The target is a GYD domain-containing protein from a Chloroflexota bacterium, and the sequence used may be just one domain of it. The binder is a nanobody, numbered sequentially along its chain rather than by an antibody scheme.

Target sequence: MAYFLIQATYKPESWANQIEDPRSVEDRIRPAIQALGGRLDSAYYAFGEADVVAIAEFPSNDSAGAFSVMVTAAGAVKSVKTTPLMTVNEGMEMMKKAGKSAGKYKAPLSAQKVTSG

Starting nanobody: QVQLAESGGGLVQAGGSLRLSCAASGRTISNFLLGWFRQAPGKERDFVAGIVGSEDRTYYADSVKGRFTITRDNYKNTLYLQMDSLKPEDTAVYYCKGVKLSSRDGGVYEVWGQGTLVTVSS

The two are predicted to dock like this:
């Protein structure tokens, strides 16, 4: 399971229809996420570049991509952006790997050079 | 408006095979996101397998990958799950699920079957 940030923008007609029949955005998307083996973690309305921001787990990039394509193809959203995420712990492990692989690489900051002397 | 009915569950020995069917009535399921889920006693429903799109792209839980195969037959309006190399851990009530996405408001129409019991004896 991996985490993904999903950002979607609704078409104006979709907003108009949602005003007529308001429902939880979680209830609108959770069943499709679940059918692809995913789990909805959280969802929020965000009235900026995206209209809805959600965090979900999916078994693979492939299943997360399938969700994004299906949502777009259904025709209620203008756009959807899907960003793979790392947990904080995964990011720490990535940094430890980078440090081991860098070998003799030294940080480029001149402050380190000055202070370590 | 769509009804789903599972069949093919039963008792089977470890290492054996079963084929589950999910027959749909009311309308075609050719444009649905379809899947199988299972619920062992005292546990949440877990994803098993899903099938989507005109190309029948398939997705599997890690615990069943390589052993289970999801397929569909649009003429019979039926979803299948072929379960091979069954283990006692596969014992559960198996449910089929259909999801159709709405172009109207970005919502979903969701339908579940009633479930079929699969028991795998050691």
């Amino acid at each position: 399971m991996a985490y993904f940030l999903i950002q979607a923008t609704y078409k104006p007609e979709s907003w108009a229809n949602q005003i007529e029949d308001p429902r939880s955005v979680e209830d609108r998307i959770r069943p499709a996420i679940q059918a692809l083996g995913g789990r909805l973690d959280s969802a929020y309305y965000a009235f900026g570049e995206a209209d809805v921001v959600a965090i979900a787990e999916f078994p693979s990039n492939d299943s997360a991509g399938a969700f994004s394509v299906m949502v777009t193809a259904a025709g209620a959203v203008k756009s959807v952006k899907t960003t793979p995420l790392m947990t904080v712990n995964e990011g720490m492990e990535m940094m430890k790997k980078a440090g081991k692989s860098a070998g003799k690489y030294k940080a480029p900051l001149s402050a380190q050079k000055v202070t370590s002397g | 408006q769509v009804q789903l009915a599972e069949s093919g569950g039963g008792l089977v020995q470890a290492g054996g095979s079963l084929r589950l069917s999910c027959a749909a009535s009311g309308r075609t399921i050719s444009n649905f996101l379809l899947g199988w889920f299972r619920q062992a006693p005292g546990k949440e429903r877990d994803f098993v397998a899903g099938i989507v799109g005109s190309e029948d792209r398939t997705y599997y839980a890690d615990s069943v990958k390589g052993r289970f195969t999801i397929t569909r037959d649009n003429y019979k309006n039926t979803l299948y799950l072929q379960m091979d190399s069954l283990k006692p851990e596969d014992t559960a009530v198996y449910y089929c699920k259909g999801v159709k996405l709405s172009s109207r408001d970005g919502g979903v129409y969701e339908v579940w079957g009633q479930g079929t019991l699969v028991t795998v004896s050691s």

The site was mostly helical. Its middle was nonpolar, formed by target Pro31, Ala32, Ala35, Leu36 and Met70. Target Asp62, Ser63 and Ala66 lay on the side facing the nanobody's CDR2 loop, while target Asn17, Glu20 and Arg28 formed a polar edge facing CDR3. Framework residues Phe37 and Phe47 of the binder also touched the site.

All structures and changes in binding described here were computed, and none was measured in the lab. Each trial made several replacements in the binder and was compared with the reference, the best design up to that point.

The first trial changed valine 52 to tyrosine and tyrosine 59 to phenylalanine in CDR2, and serine 103 to alanine in CDR3. The variant was predicted to bind better and became the reference. Binder Tyr52 lay against target Met70, as valine had. Binder Phe59 kept the contacts with target Leu36, Asp62 and Ser63 and added Ala66, while binder Ala103 only grazed the target. A ring without a hydroxyl may suit the partly nonpolar patch around Leu36 and Ala66, though no replacement was tested alone.

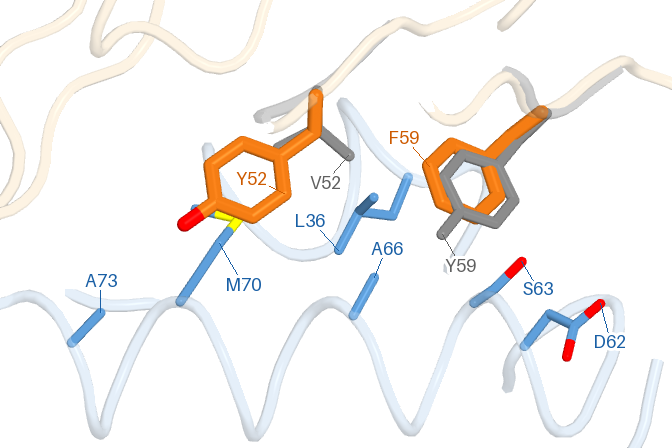
Tyrosine 59 to phenylalanine and valine 52 to tyrosine near target Leu36, Asp62, Ser63, Ala66 and Met70, with old side chains gray, new ones orange and target residues blue. Only one of the repeated predictions is pictured each time, with dashes for its possible hydrogen bonds; a bond that most other predictions lack is treated as absent in the text.

The second trial took arginine 57 to proline in CDR2, with lysine 97 to glutamate and leucine 101 to phenylalanine in CDR3. The modelled interaction got weaker, and the reference stood. Proline gave up the salt bridge to target Asp62, and glutamate could not donate lysine's hydrogen bond to the backbone of target Pro31. Binder Phe101 reached further, adding target Ala32 and Phe67, but a wider contact did not make the combination an improvement.

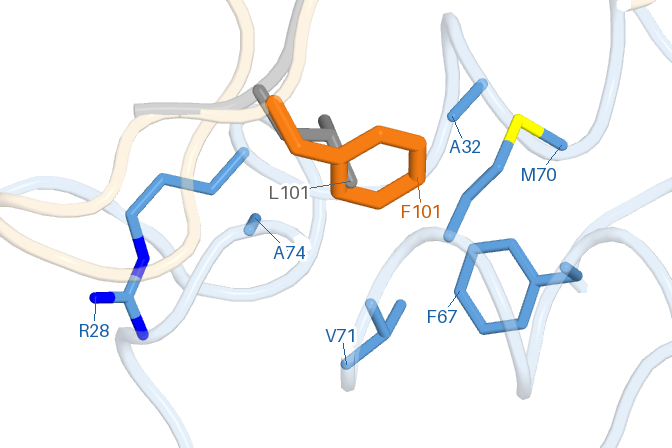
Leucine 101 to phenylalanine among target Ala32, Phe67, Met70, Val71 and Ala74.

Next came tyrosine 52 to glutamate and glycine 106 to leucine, the latter in CDR3. The predicted loss was large, and the binder could no longer be placed reliably, so the new contacts are unknown. Glutamate would bring a charge to the greasy side chain of target Met70. Leucine would add bulk and restrict the backbone where glycine had skimmed target Ser14, Arg28 and Ala76. Either could have been responsible.

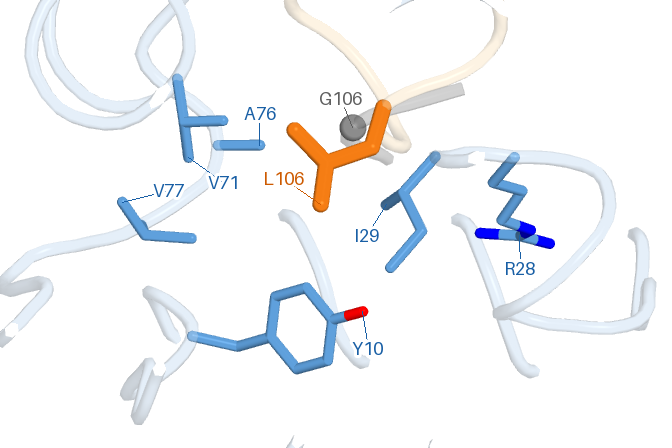
Glycine 106 to leucine near target Tyr10, Arg28 and Ala76.

The fourth trial combined arginine 57 to serine, leucine 101 to phenylalanine and arginine 104 to glutamate. It was predicted to bind much worse, with no trustworthy arrangement of the complex. In the reference, binder Arg104 in CDR3 had rested against target Asn17 and paired with Glu20. Reversing its charge would turn that attraction into repulsion, a plausible cause, although the other replacements may have contributed.

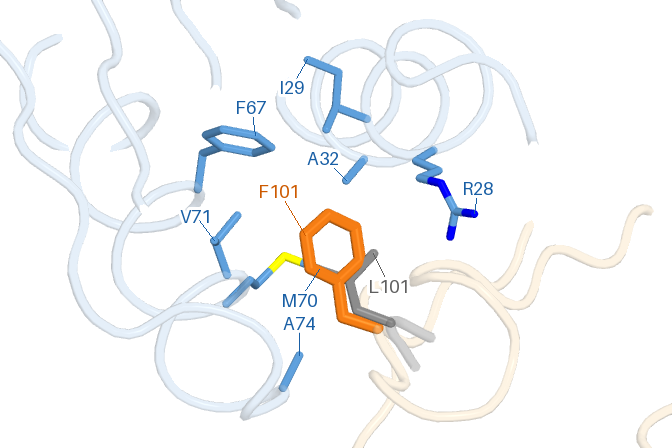
Leucine 101 to phenylalanine beside target Ala32, Phe67, Met70 and Val71.

Arginine 57 to phenylalanine was then paired with valine 108 to alanine in CDR3. The modelled interaction got stronger, and both were carried forward. Binder Phe57 made no lasting contact, so the salt bridge to target Asp62 was evidently dispensable in this combination. Binder Ala108 still touched target Pro31, and its backbone now formed hydrogen bonds with target Arg23 and the backbone of Arg28. Binder Val99 also reached target Met70. The smaller side chain may have let CDR3 settle closer.

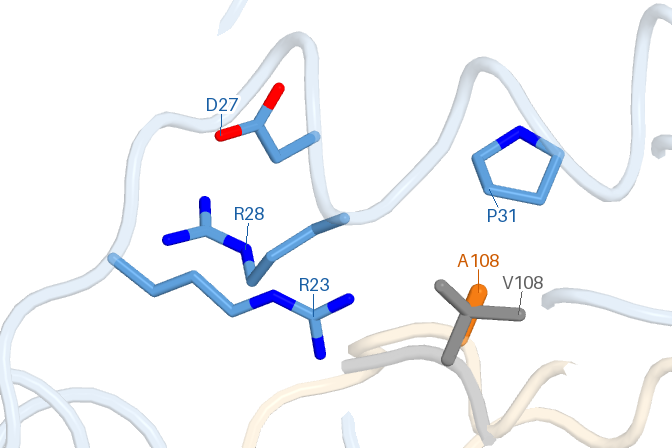
Valine 108 to alanine near target Arg23, Asp27, Arg28 and Pro31.

The sixth trial changed leucine 33 to tyrosine in CDR1, with leucine 101 to isoleucine and serine 102 to proline in CDR3. This was predicted to be severely damaging and left the binder's position uncertain. Binder Leu33 had sat amid target Ala32, Ala35, Leu36 and Met70, where tyrosine may be too large. Isoleucine's branching could have altered the fit against target Met70 and Val71, and proline could have bent the loop.

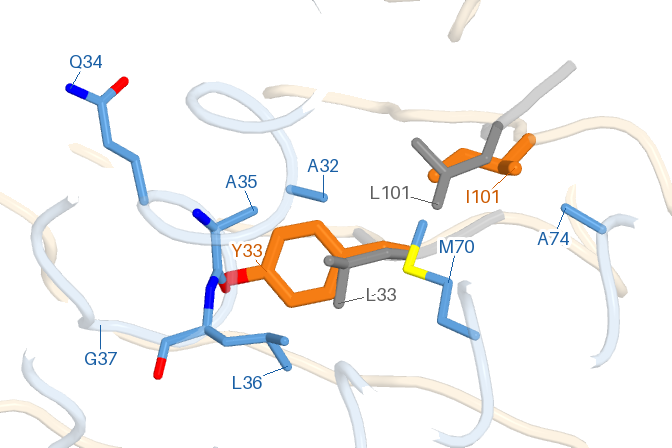
Leucine 33 to tyrosine and leucine 101 to isoleucine, laid onto the earlier design's pose, near target Ala32, Ala35, Leu36 and Met70.

In the seventh trial, glutamate 55 to glycine accompanied phenylalanine 57 to tryptophan, both in CDR2. The result was a predicted gain, and this design became the reference. Where phenylalanine had found no steady partner, binder Trp57 lay across target Asp62, Gly65, Ala66 and Val69 and hydrogen-bonded to Asp62. Its broad ring can cover a helix face of small residues while offering an NH to an acid. Position 55 had no persistent contact before or after, so tryptophan is the likelier cause, though glycine may have helped the loop adjust.

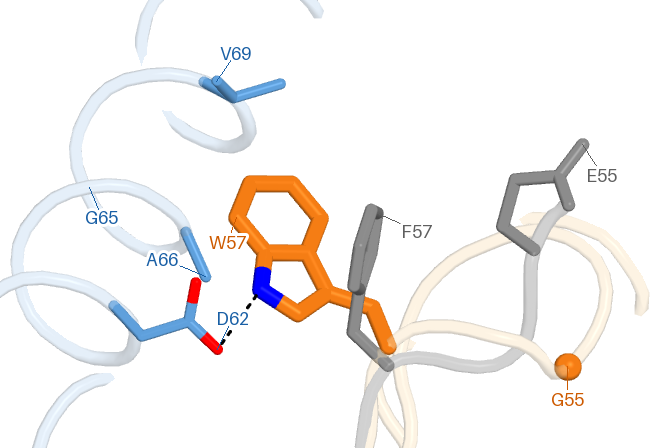
Phenylalanine 57 to tryptophan and glutamate 55 to glycine, with target Asp62, Gly65, Ala66 and Val69.

Phenylalanine 59 to histidine was tried with lysine 100 to tyrosine in CDR3. The variant was predicted to bind far worse. The smaller, more polar His59 only brushed target Leu36 and Ser63, and neighbouring binder Trp57 lost its hydrogen bond to target Asp62. Position 100 had little contact with either side chain, which points tentatively to position 59.

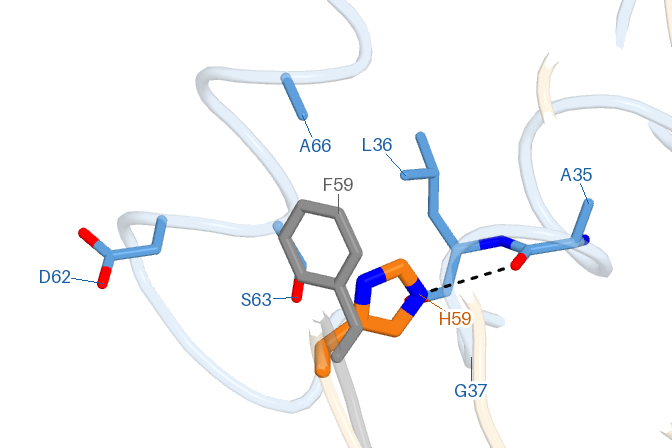
Phenylalanine 59 to histidine near target Leu36, Asp62, Ser63 and Ala66.

The ninth trial made leucine 33 to phenylalanine and phenylalanine 59 to tyrosine. The modelled interaction became much weaker. Despite its size, binder Phe33 lost the contact with target Ala32, and binder Tyr59 lost target Asp62 and Ala66. Binder Trp57 shed its hydrogen bond and its contacts with target Gly65 and Val69. The larger side chains may have kept CDR2 from seating properly.

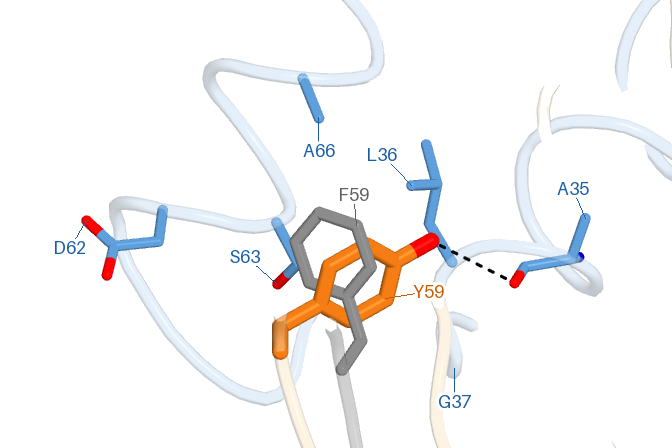
Phenylalanine 59 to tyrosine beside target Leu36, Asp62, Ser63 and Ala66.

Leucine 33 to isoleucine and phenylalanine 59 to glutamine followed, and gave a predicted loss. Binder Ile33 kept all of leucine's partners. Binder Gln59 hydrogen-bonded to target Ser63 and touched the target's Pro59, but left Leu36 and Ala66. The binder's framework phenylalanines lost target Ala35, and its Trp57 again lost the hydrogen bond. A new polar contact seemed a poor exchange for the ring's nonpolar surface.

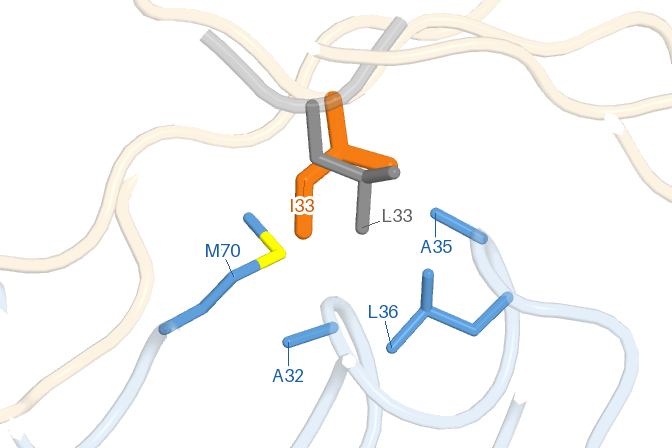
Leucine 33 to isoleucine among target Ala32, Ala35, Leu36 and Met70.

The eleventh trial took tyrosine 52 to alanine and alanine 103 to leucine. It was predicted to be strongly damaging. Binder Ala52 scarcely reached target Met70, and binder Val99 lost its contact with that methionine too. Binder Leu103 gained a contact with target Ala74. Uncovering Met70 is a reasonable explanation, since methionine associates well with aromatic rings, but the leucine cannot be cleared.

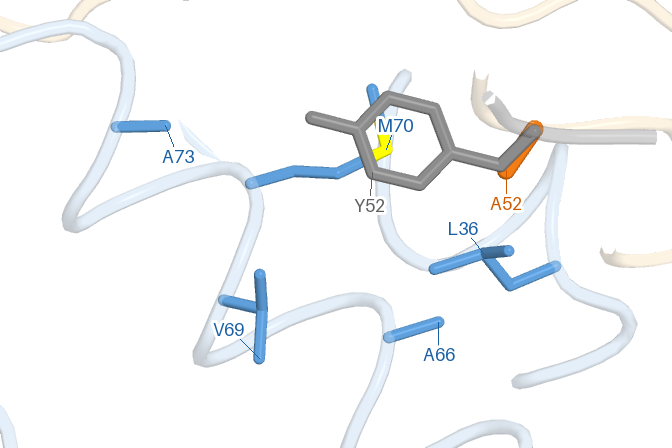
Tyrosine 52 to alanine near target Leu36, Ala66, Val69 and Met70.

Phenylalanine 59 to tyrosine and alanine 103 to serine then restored two starting residues. This design was predicted to bind worse. Binder Ser103 stayed at the fringe, as alanine had. Binder Tyr59 lost target Ala66, and binder Trp57 came away from target Asp62 and Gly65. With so little changing at position 103, the hydroxyl at 59 was the more probable cause.

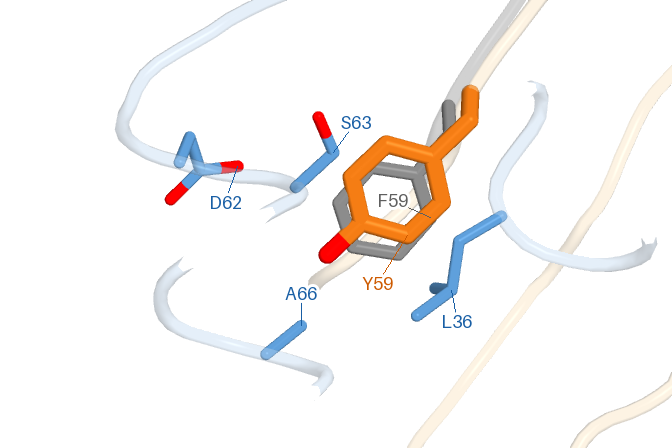
Phenylalanine 59 to tyrosine with target Leu36, Asp62, Ser63 and Ala66.

The thirteenth trial altered only CDR3: leucine 101 to proline, alanine 108 to valine and glutamate 110 to glutamine. A large predicted loss followed, and no dependable complex emerged. Proline would remove leucine's reach to target Met70 and Val71 and constrain the loop. Binder residues 108 and 110 had both touched target Pro31. Valine 108 had been present in earlier, well-defined complexes, so it probably did not cause the collapse alone.

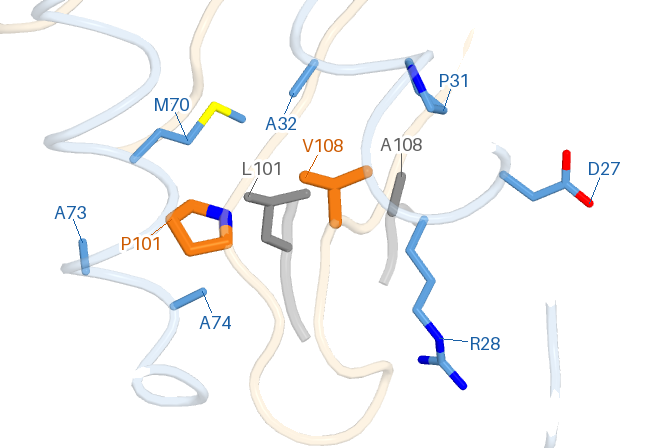
Leucine 101 to proline and alanine 108 to valine near target Arg28, Pro31, Ala32 and Met70.

Leucine 33 to aspartate was combined with glycine 107 to glutamate in CDR3. The modelled interaction got far weaker, and the binder's placement was again unresolved. Aspartate would bury a charge in the nonpolar middle of the site, which is usually costly. Binder Gly107 had passed close to target Arg23 and Arg28, but whatever attraction glutamate offered there did not rescue the design.

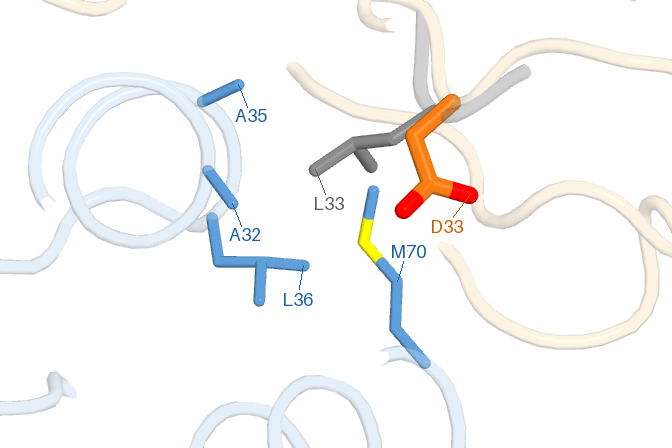
Leucine 33 to aspartate, laid onto the earlier design's pose, among target Ala32, Ala35, Leu36 and Met70.

The fifteenth trial brought leucine 33 to valine together with lysine 97 to tyrosine and aspartate 105 to lysine, both in CDR3. The combination was predicted to be damaging. The shorter Val33 no longer reached target Ala32, and Tyr97 lacked the hydrogen bond to the backbone of target Pro31. Binder Lys105 gave up aspartate's salt bridge with target Arg28. Target Asn17 gained a hydrogen bond from the backbone of binder Ala103 but lost binder Arg104. Every replacement cost something, so the blame cannot be assigned.

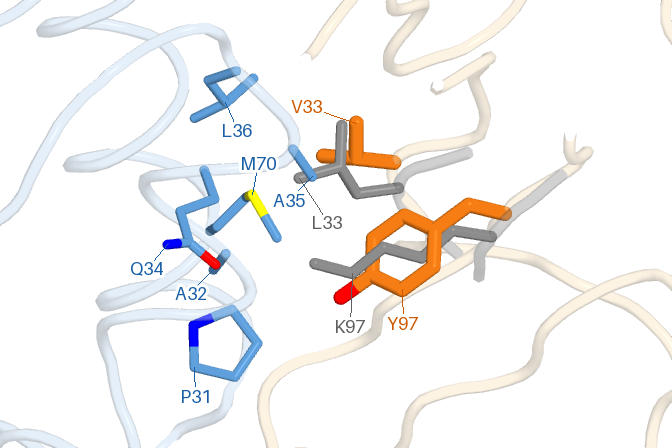
Leucine 33 to valine and lysine 97 to tyrosine near target Pro31, Ala32, Ala35, Leu36 and Met70.

Phenylalanine 59 to leucine and aspartate 105 to glutamate preserved the chemical character of both positions. They were predicted to bind much worse. Binder Leu59 retained only target Leu36, and binder Trp57 lost its hydrogen bond along with target Gly65 and Val69. The longer Glu105 failed to pair with target Arg28. Shape and length appeared to matter as well as greasiness and charge.

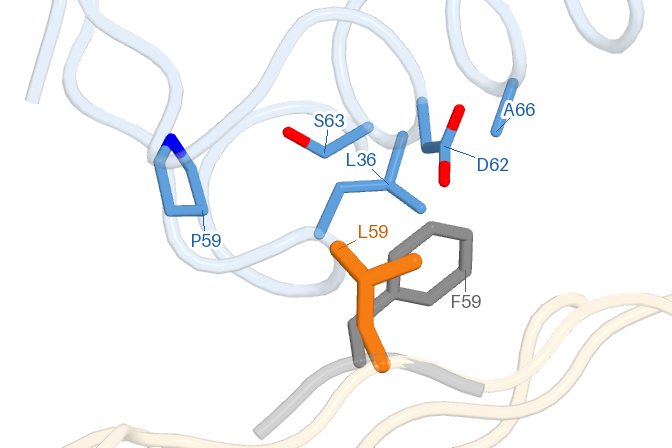
Phenylalanine 59 to leucine near target Leu36, Asp62, Ser63 and Ala66.

The seventeenth trial changed tyrosine 52 to isoleucine, phenylalanine 59 to tyrosine and aspartate 105 to serine. The predicted loss was large. Binder Ile52 still touched target Met70, and this time Tyr59 kept all of phenylalanine's partners, yet binder Trp57 again left target Asp62 and Gly65. Binder Ser105 traded the salt bridge for hydrogen bonds from its backbone to target Ser14, Gln18 and Arg28. The disturbed tryptophan and missing charge pair may explain the decline, though the contacts do not fully account for its size.

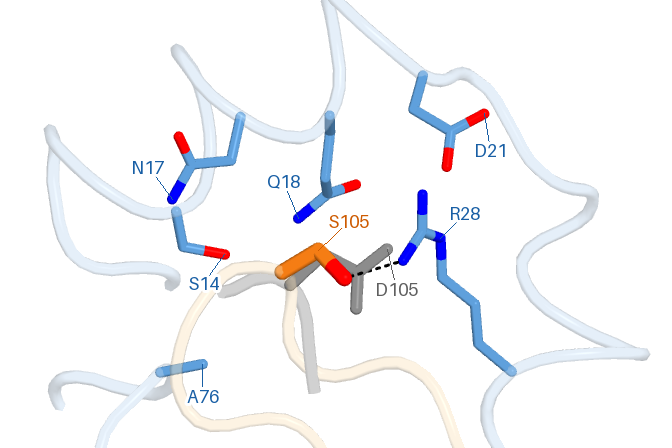
Aspartate 105 to serine near target Ser14, Asn17, Gln18 and Arg28.

The best design overall was the one from the seventh trial, which was predicted to bind far better than the start and had a confidently modelled interface. It carried valine 52 to tyrosine, glutamate 55 to glycine, arginine 57 to tryptophan, tyrosine 59 to phenylalanine, serine 103 to alanine and valine 108 to alanine.

Final nanobody: QVQLAESGGGLVQAGGSLRLSCAASGRTISNFLLGWFRQAPGKERDFVAGIYGSGDWTFYADSVKGRFTITRDNYKNTLYLQMDSLKPEDTAVYYCKGVKLSARDGGAYEVWGQGTLVTVSS

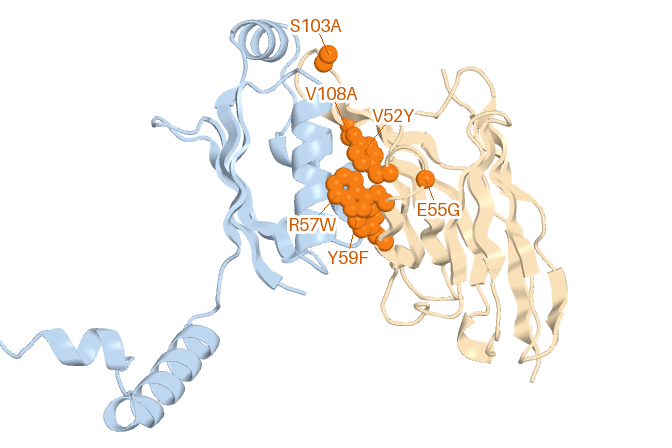
The whole final complex, with the target pale blue, the binder pale orange and side chains that differ from the start shown as orange spheres.

For this target, the predictions favor nonpolar cover over the middle of the site. Binder Leu33 fitted among target Ala32, Ala35, Leu36 and Met70, supported by the binder's Phe37, Phe47, Val99 and Leu101. In CDR2 they favor aromatic side chains: Tyr52 against target Met70, Trp57 along the helix bearing target Asp62, and Phe59 against target Leu36 and Ala66. The last two seemed coupled, because every variant that replaced Phe59 also lost the tryptophan's hydrogen bond.

In CDR3, the predictions favor keeping Lys97 for the backbone of target Pro31, Arg104 for target Glu20 and Asp105 for target Arg28, with a small residue at 108. They disfavor acids at binder positions 33 and 52, a larger or smaller residue at 33, polar or nonaromatic residues at 59, charge reversals, prolines at 101 or 102, and side chains in place of Gly106 or Gly107. Because replacements always came in groups, these preferences are inferences from combinations rather than isolated effects.